# Nanobody edits against a helical site on a bacterial glyoxalase-family protein

How does a binder grip a helix that mixes charged side chains with small threonines, alanines and a cysteine? Charged and polar groups need partners to replace the water they lose, while small side chains offer little surface to hold. A nanobody meets this problem on a bacterial glyoxalase/bleomycin resistance protein/dioxygenase.

Target sequence: MKIEHFACQVADADAVASWYSQHLGFTVKRSGEAGYPMHFLLDQSGEVMIEFYTNPSIETPVYSAMNPLVFHIAFVCDDPETTTTRLCAAGAALVSGPDETAAGDKLAMLRDPWGLAIQLCQRATPML

Starting nanobody: EVQLVESGGGLVQPGGSLTLSCAASGFTSSDYVMAWYRQAPGKKRELVAGINNVGHTHYADSVKGRFTISRDNAKNSVYLQMNSLRAEDTAVYYCAALIYDERAGKDKLYWGQGTLVTVSS

The site centres on the target helix spanning Glu81 to Ala90. Numbering is sequential along each chain and follows no antibody scheme. All structures and binding effects here come from computation, not experiment.

## Round 1: H58V

H58V is predicted to weaken binding relative to the start. In the binder's CDR2, His58 hydrogen-bonds to the backbone of target Cys88 and rests against Cys88 and Ala89. The variant has no reliable pose, but valine is plausibly too short to reach them.

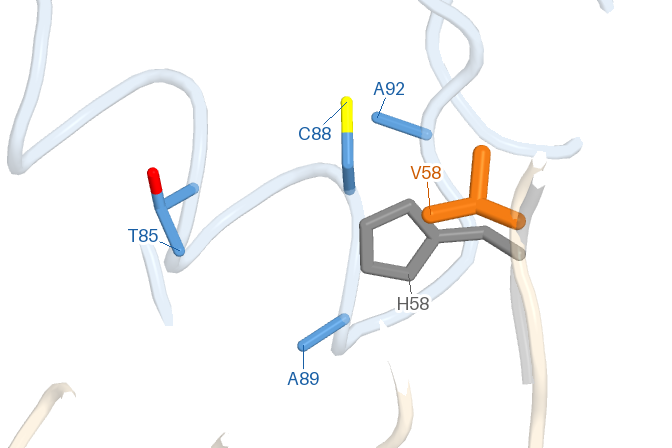
H58V beside target Cys88 and Ala89, with the old side chain gray, the new one orange and target residues blue. Each close-up shows one of several predicted models, with close polar atoms joined by dashes; only those that persist from model to model count as bonds in the text.

## Round 2: L98N

With L98N, in CDR3, predicted affinity falls. Binder Leu98 lies against target Arg86, whose charged tip sits on a hydrocarbon stem. Asparagine's placement is uncertain, though a polar amide probably suits that stem less well.

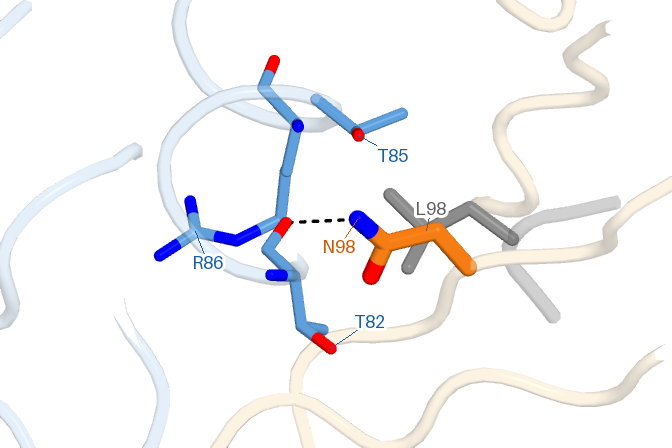
L98N with target Thr82, Thr85 and Arg86.

## Round 3: L98D and L109R

Together, L98D and L109R are predicted to impair binding. Both put charges in place of CDR3 leucines: Leu98 against target Arg86, and Leu109 against target Glu81, Thr82 and Thr85. The charges look complementary, yet no dependable pose emerges. Burying them may cost more than pairing repays.

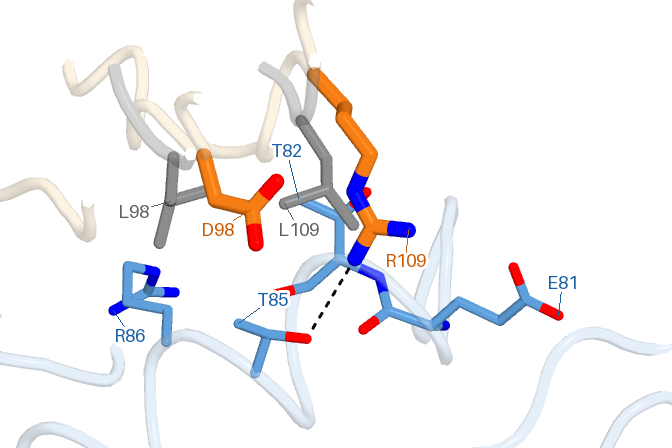
L98D and L109R near target Glu81, Thr82, Thr85 and Arg86.

## Round 4: A35S and H56V

The edits are A35S and H56V, and the modelled interface deteriorates. Ala35 in CDR1 only grazes target Thr85, while His56 in CDR2 hydrogen-bonds to the backbone of target Ala89. The new contacts are unresolved, and neither edit can be blamed alone.

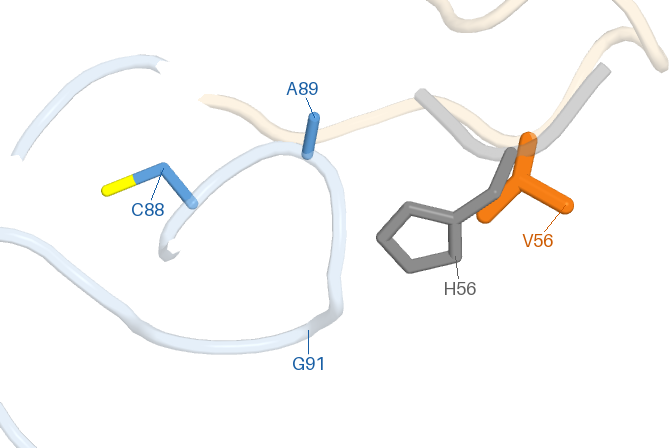
H56V beside target Cys88, Ala89 and Gly91.

## Round 5: L98F and D107E

Pairing L98F with D107E is predicted to weaken binding. Binder Leu98 meets target Arg86, and Asp107, also in CDR3, lightly touches target Thr82 and Arg86. Both replacements are larger and might crowd the helix, but the model is too uncertain to show this.

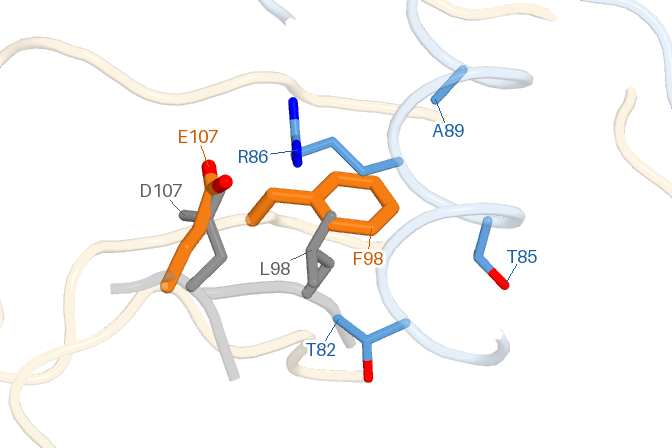
L98F and D107E with target Thr82, Thr85, Arg86 and Ala89.

## Round 6: L98Q

Under L98Q, predicted affinity falls. Glutamine is longer than asparagine, yet it too yields no trustworthy pose. This suggests that polarity, more than reach, makes the amides poor substitutes for leucine against target Arg86.

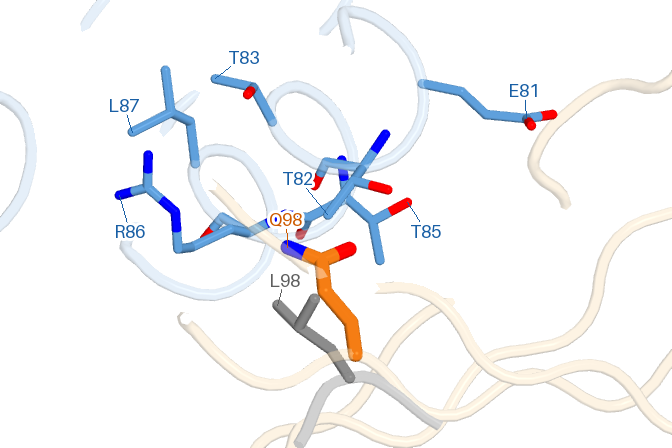
L98Q laid onto the earlier design's pose, near target Thr82, Thr85 and Arg86.

## Round 7: A35T and H56F

A35T with H56F is predicted to impair binding. Threonine adds bulk where alanine skims target Thr85, and phenylalanine cannot make histidine's hydrogen bond to target Ala89. Without a settled pose, the cause remains open.

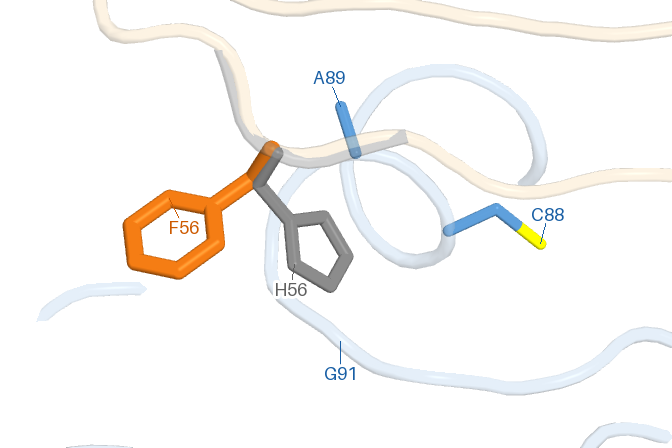
H56F superimposed on the earlier design's pose, beside target Cys88, Ala89 and Gly91.

## Round 8: N52Y and L98F

When N52Y accompanies L98F, the modelled interface deteriorates, so the start remains the running best. Asn52 in CDR2 hydrogen-bonds to the backbone of target Ala89, and binder Leu98 contacts target Arg86. Aromatic rings may be too bulky at either place, although neither is positioned reliably.

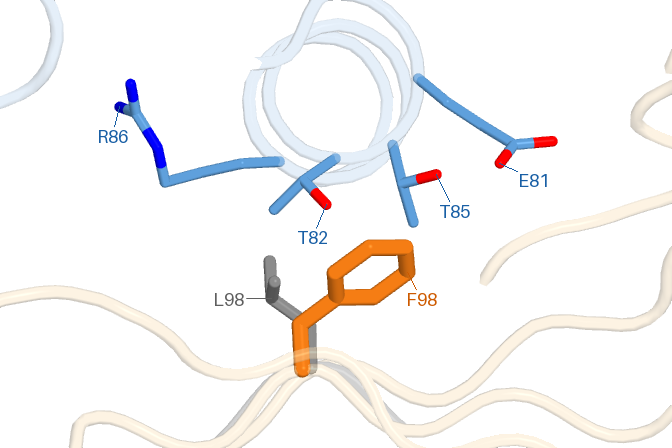
L98F laid onto the earlier design's pose, with target Glu81, Thr82, Thr85 and Arg86.

## Round 9: H56L

H56L is predicted to improve binding and enters the running best. Histidine's hydrogen bond to the backbone of target Ala89 gives way to glancing leucine contacts with Ala89, Ala90 and Gly91. That bond appears dispensable, but such light contacts do not explain the gain.

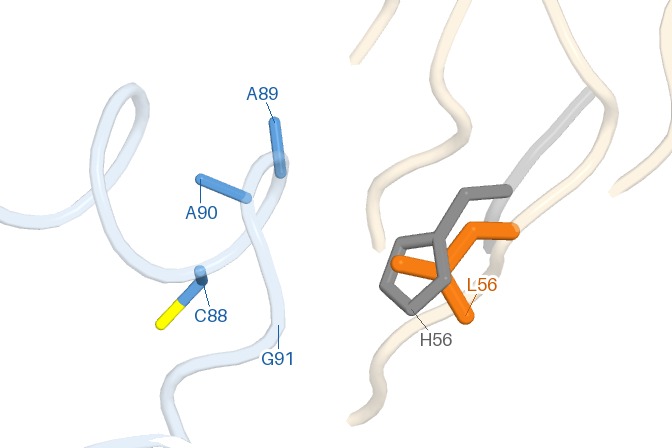
H56L beside target Cys88, Ala89, Ala90 and Gly91.

## Round 10: H58V

With H58V on the Leu56 background, predicted affinity falls sharply. Binder His58 here sits against target Cys88 and Ala89 without its earlier hydrogen bond. Valine again gives no credible pose, which suggests that the ring's reach and packing matter in themselves.

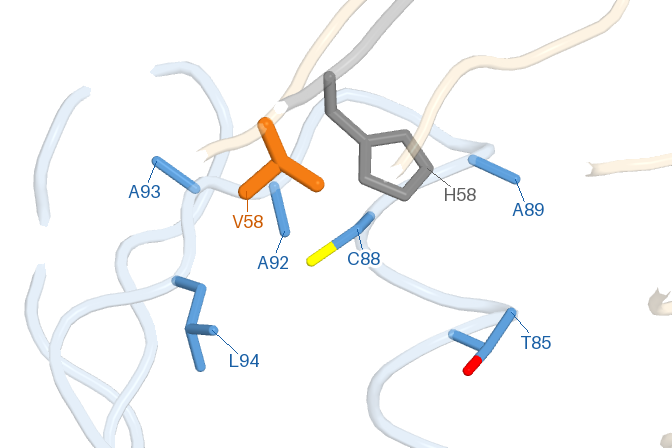
H58V with target Thr85, Cys88, Ala89 and Leu94.

## Round 11: L98I

L98I is predicted to strengthen binding greatly and is carried forward. Where leucine meets only target Arg86, isoleucine lies against Thr82, Thr85 and Arg86. Branching nearer the backbone seems to fit this stretch of helix while keeping the contact nonpolar.

The pose also shifts. Binder Val33, Leu47 and Asn52 gain packing against target Arg86, Thr85 and Ala89, respectively. In the framework, Tyr37 loses its packing against target Glu81, and Lys44 gives up both packing and a salt bridge with target Asp99. The gain may reflect this whole rearrangement.

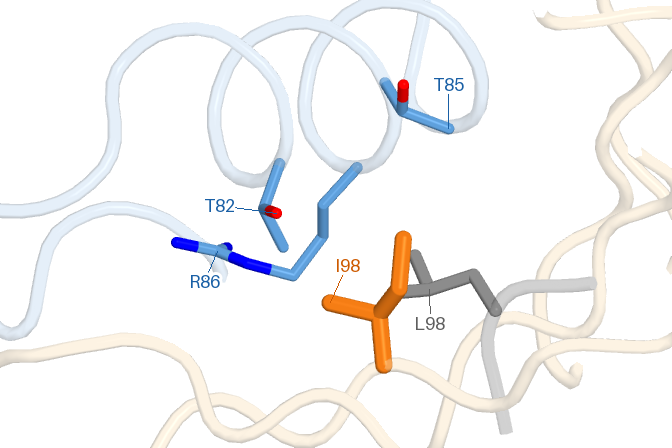
L98I against target Thr82, Thr85 and Arg86.

## Round 12: G105L and D107S

G105L and D107S, both in CDR3, are predicted to impair binding severely. Gly105 only brushes target Gln44. Asp107 now nestles against target Thr82, Thr83 and Arg86, with a hydrogen bond to Thr83 and a salt bridge to Arg86. Losing that charge is a likely cause, but the pose is uncertain and leucine may contribute.

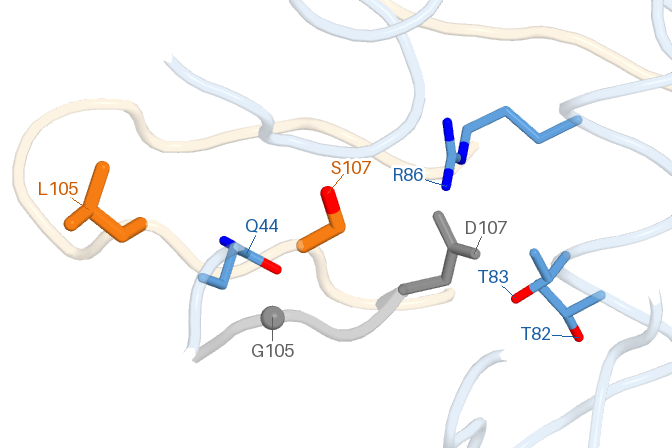
G105L and D107S laid onto the earlier design's pose, near target Gln44, Thr82, Thr83 and Arg86.

## Round 13: N52T

After N52T, the modelled interface deteriorates markedly. Threonine contacts target Ala89 and Ala90 but lacks asparagine's hydrogen bond to the Ala89 backbone, perhaps because its hydroxyl cannot reach as far. Packing apparently does not compensate. Elsewhere, binder Tyr100 loses its hydrogen bond to the backbone of target Leu24.

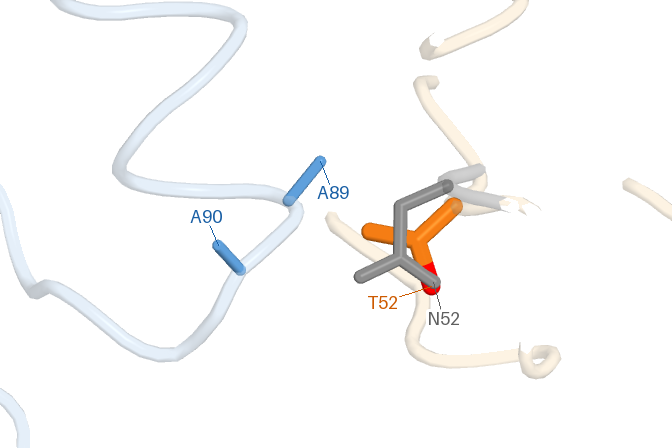
N52T beside target Ala89 and Ala90.

## Round 14: D107N

D107N is predicted to weaken binding greatly. Asparagine keeps roughly aspartate's shape and could in principle hydrogen-bond to target Thr83, but it cannot form the salt bridge with target Arg86. No reliable pose results, and the comparison points to the negative charge.

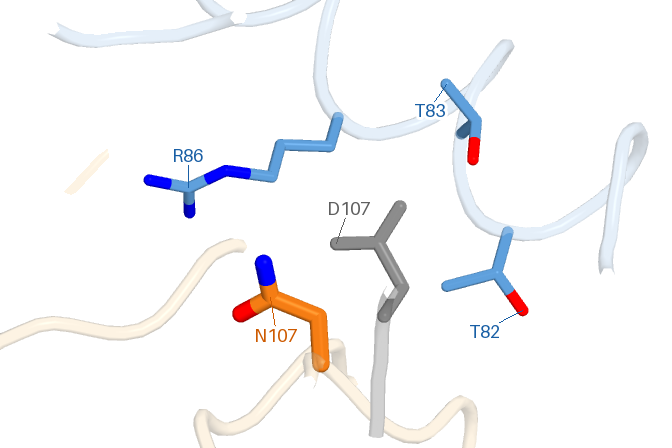
D107N with target Thr82, Thr83 and Arg86.

## Round 15: L56H and H58Y

With L56H and H58Y, predicted affinity rises, and both join the running best. The restored His56 rests on target Ala89, whereas leucine lies against Ala90. Tyr58 keeps histidine's contact with target Cys88, possibly helped by its broader ring, although neither edit is isolated. Binder Tyr100 loses its bond to the target Leu24 backbone here too, so that loss alone is unlikely to explain round 13.

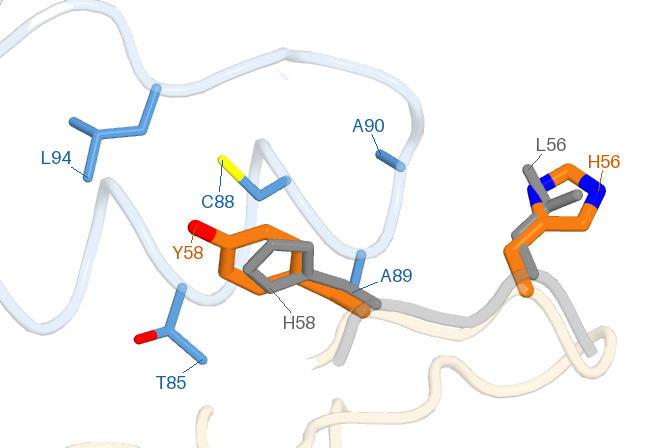
L56H and H58Y near target Cys88, Ala89 and Ala90.

## Round 16: D107S

D107S alone makes predicted affinity fall steeply. Binder Asp107 still hydrogen-bonds to target Thr83 and pairs with Arg86. Serine cannot be placed with confidence, but it is short and neutral, so the result again suggests a need for the carboxylate.

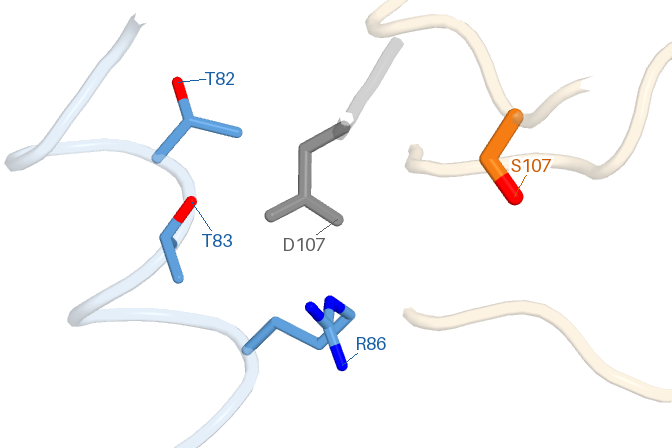
D107S superimposed on the earlier design's pose, with target Thr82, Thr83 and Arg86.

## Round 17: I98Q and K106N

Combining I98Q and K106N is predicted to impair binding heavily, and neither is kept. Binder Ile98 covers target Thr82, Thr85 and Arg86, while Lys106 in CDR3 forms a salt bridge with target Asp78. The variant has no dependable pose. Added polarity, lost charge or both could be responsible.

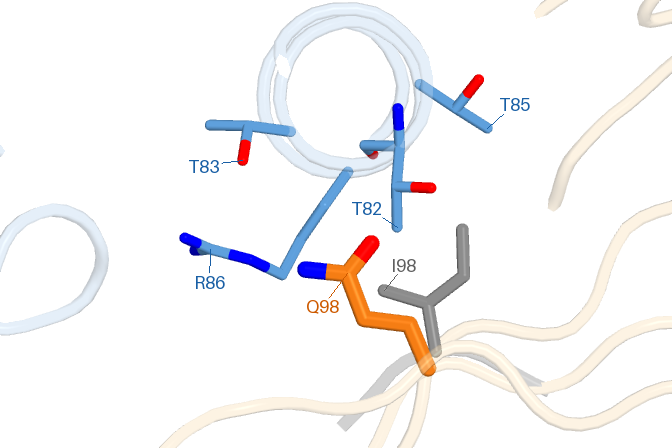
I98Q laid onto the earlier design's pose, near target Thr82, Thr83, Thr85 and Arg86.

## What this target wants from a binder

The best design overall comes from round 15. It differs from the start by H58Y and L98I, has a confidently modelled interface, and is predicted to bind far more strongly.

Final nanobody: EVQLVESGGGLVQPGGSLTLSCAASGFTSSDYVMAWYRQAPGKKRELVAGINNVGHTYYADSVKGRFTISRDNAKNSVYLQMNSLRAEDTAVYYCAAIIYDERAGKDKLYWGQGTLVTVSS

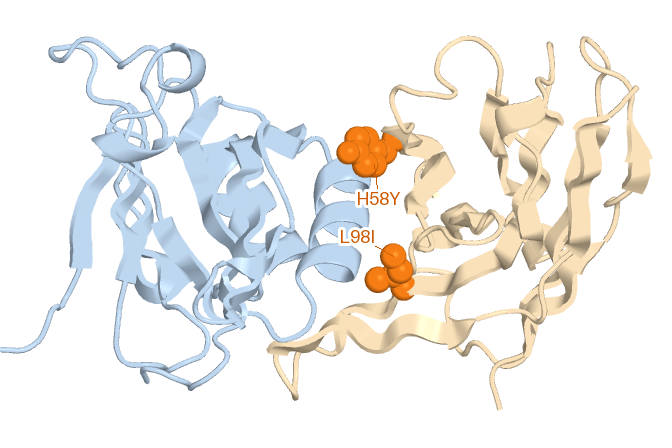
The final complex, with the target pale blue, the binder pale orange and the side chains changed by H58Y and L98I as orange spheres.

The predictions favor a CDR3 that meets target Arg86 with both nonpolar packing and opposite charge. Binder position 98 does best with isoleucine, which also covers target Thr82 and Thr85. Position 107 does best with aspartate, which pairs with Arg86 and hydrogen-bonds to target Thr83. Binder Lys106 adds a salt bridge to target Asp78, though its value is not isolated.

In CDR2, the predictions favor asparagine at 52 for the backbone of target Ala89, and a ring at 58, tyrosine or histidine, against target Cys88. Position 56 accommodates leucine or histidine. Binder Val33, Tyr37, Leu47 and Leu109 complete the contact with the helix, while Tyr100 and the Glu102 backbone hydrogen-bond to target Gln44.

The modelled results argue against amides at binder position 98, neutral replacements at 107, threonine at 52 and valine at 58. Phenylalanine or aspartate at 98 and arginine at 109 also fare poorly, but only alongside other edits, so the case against them is less certain.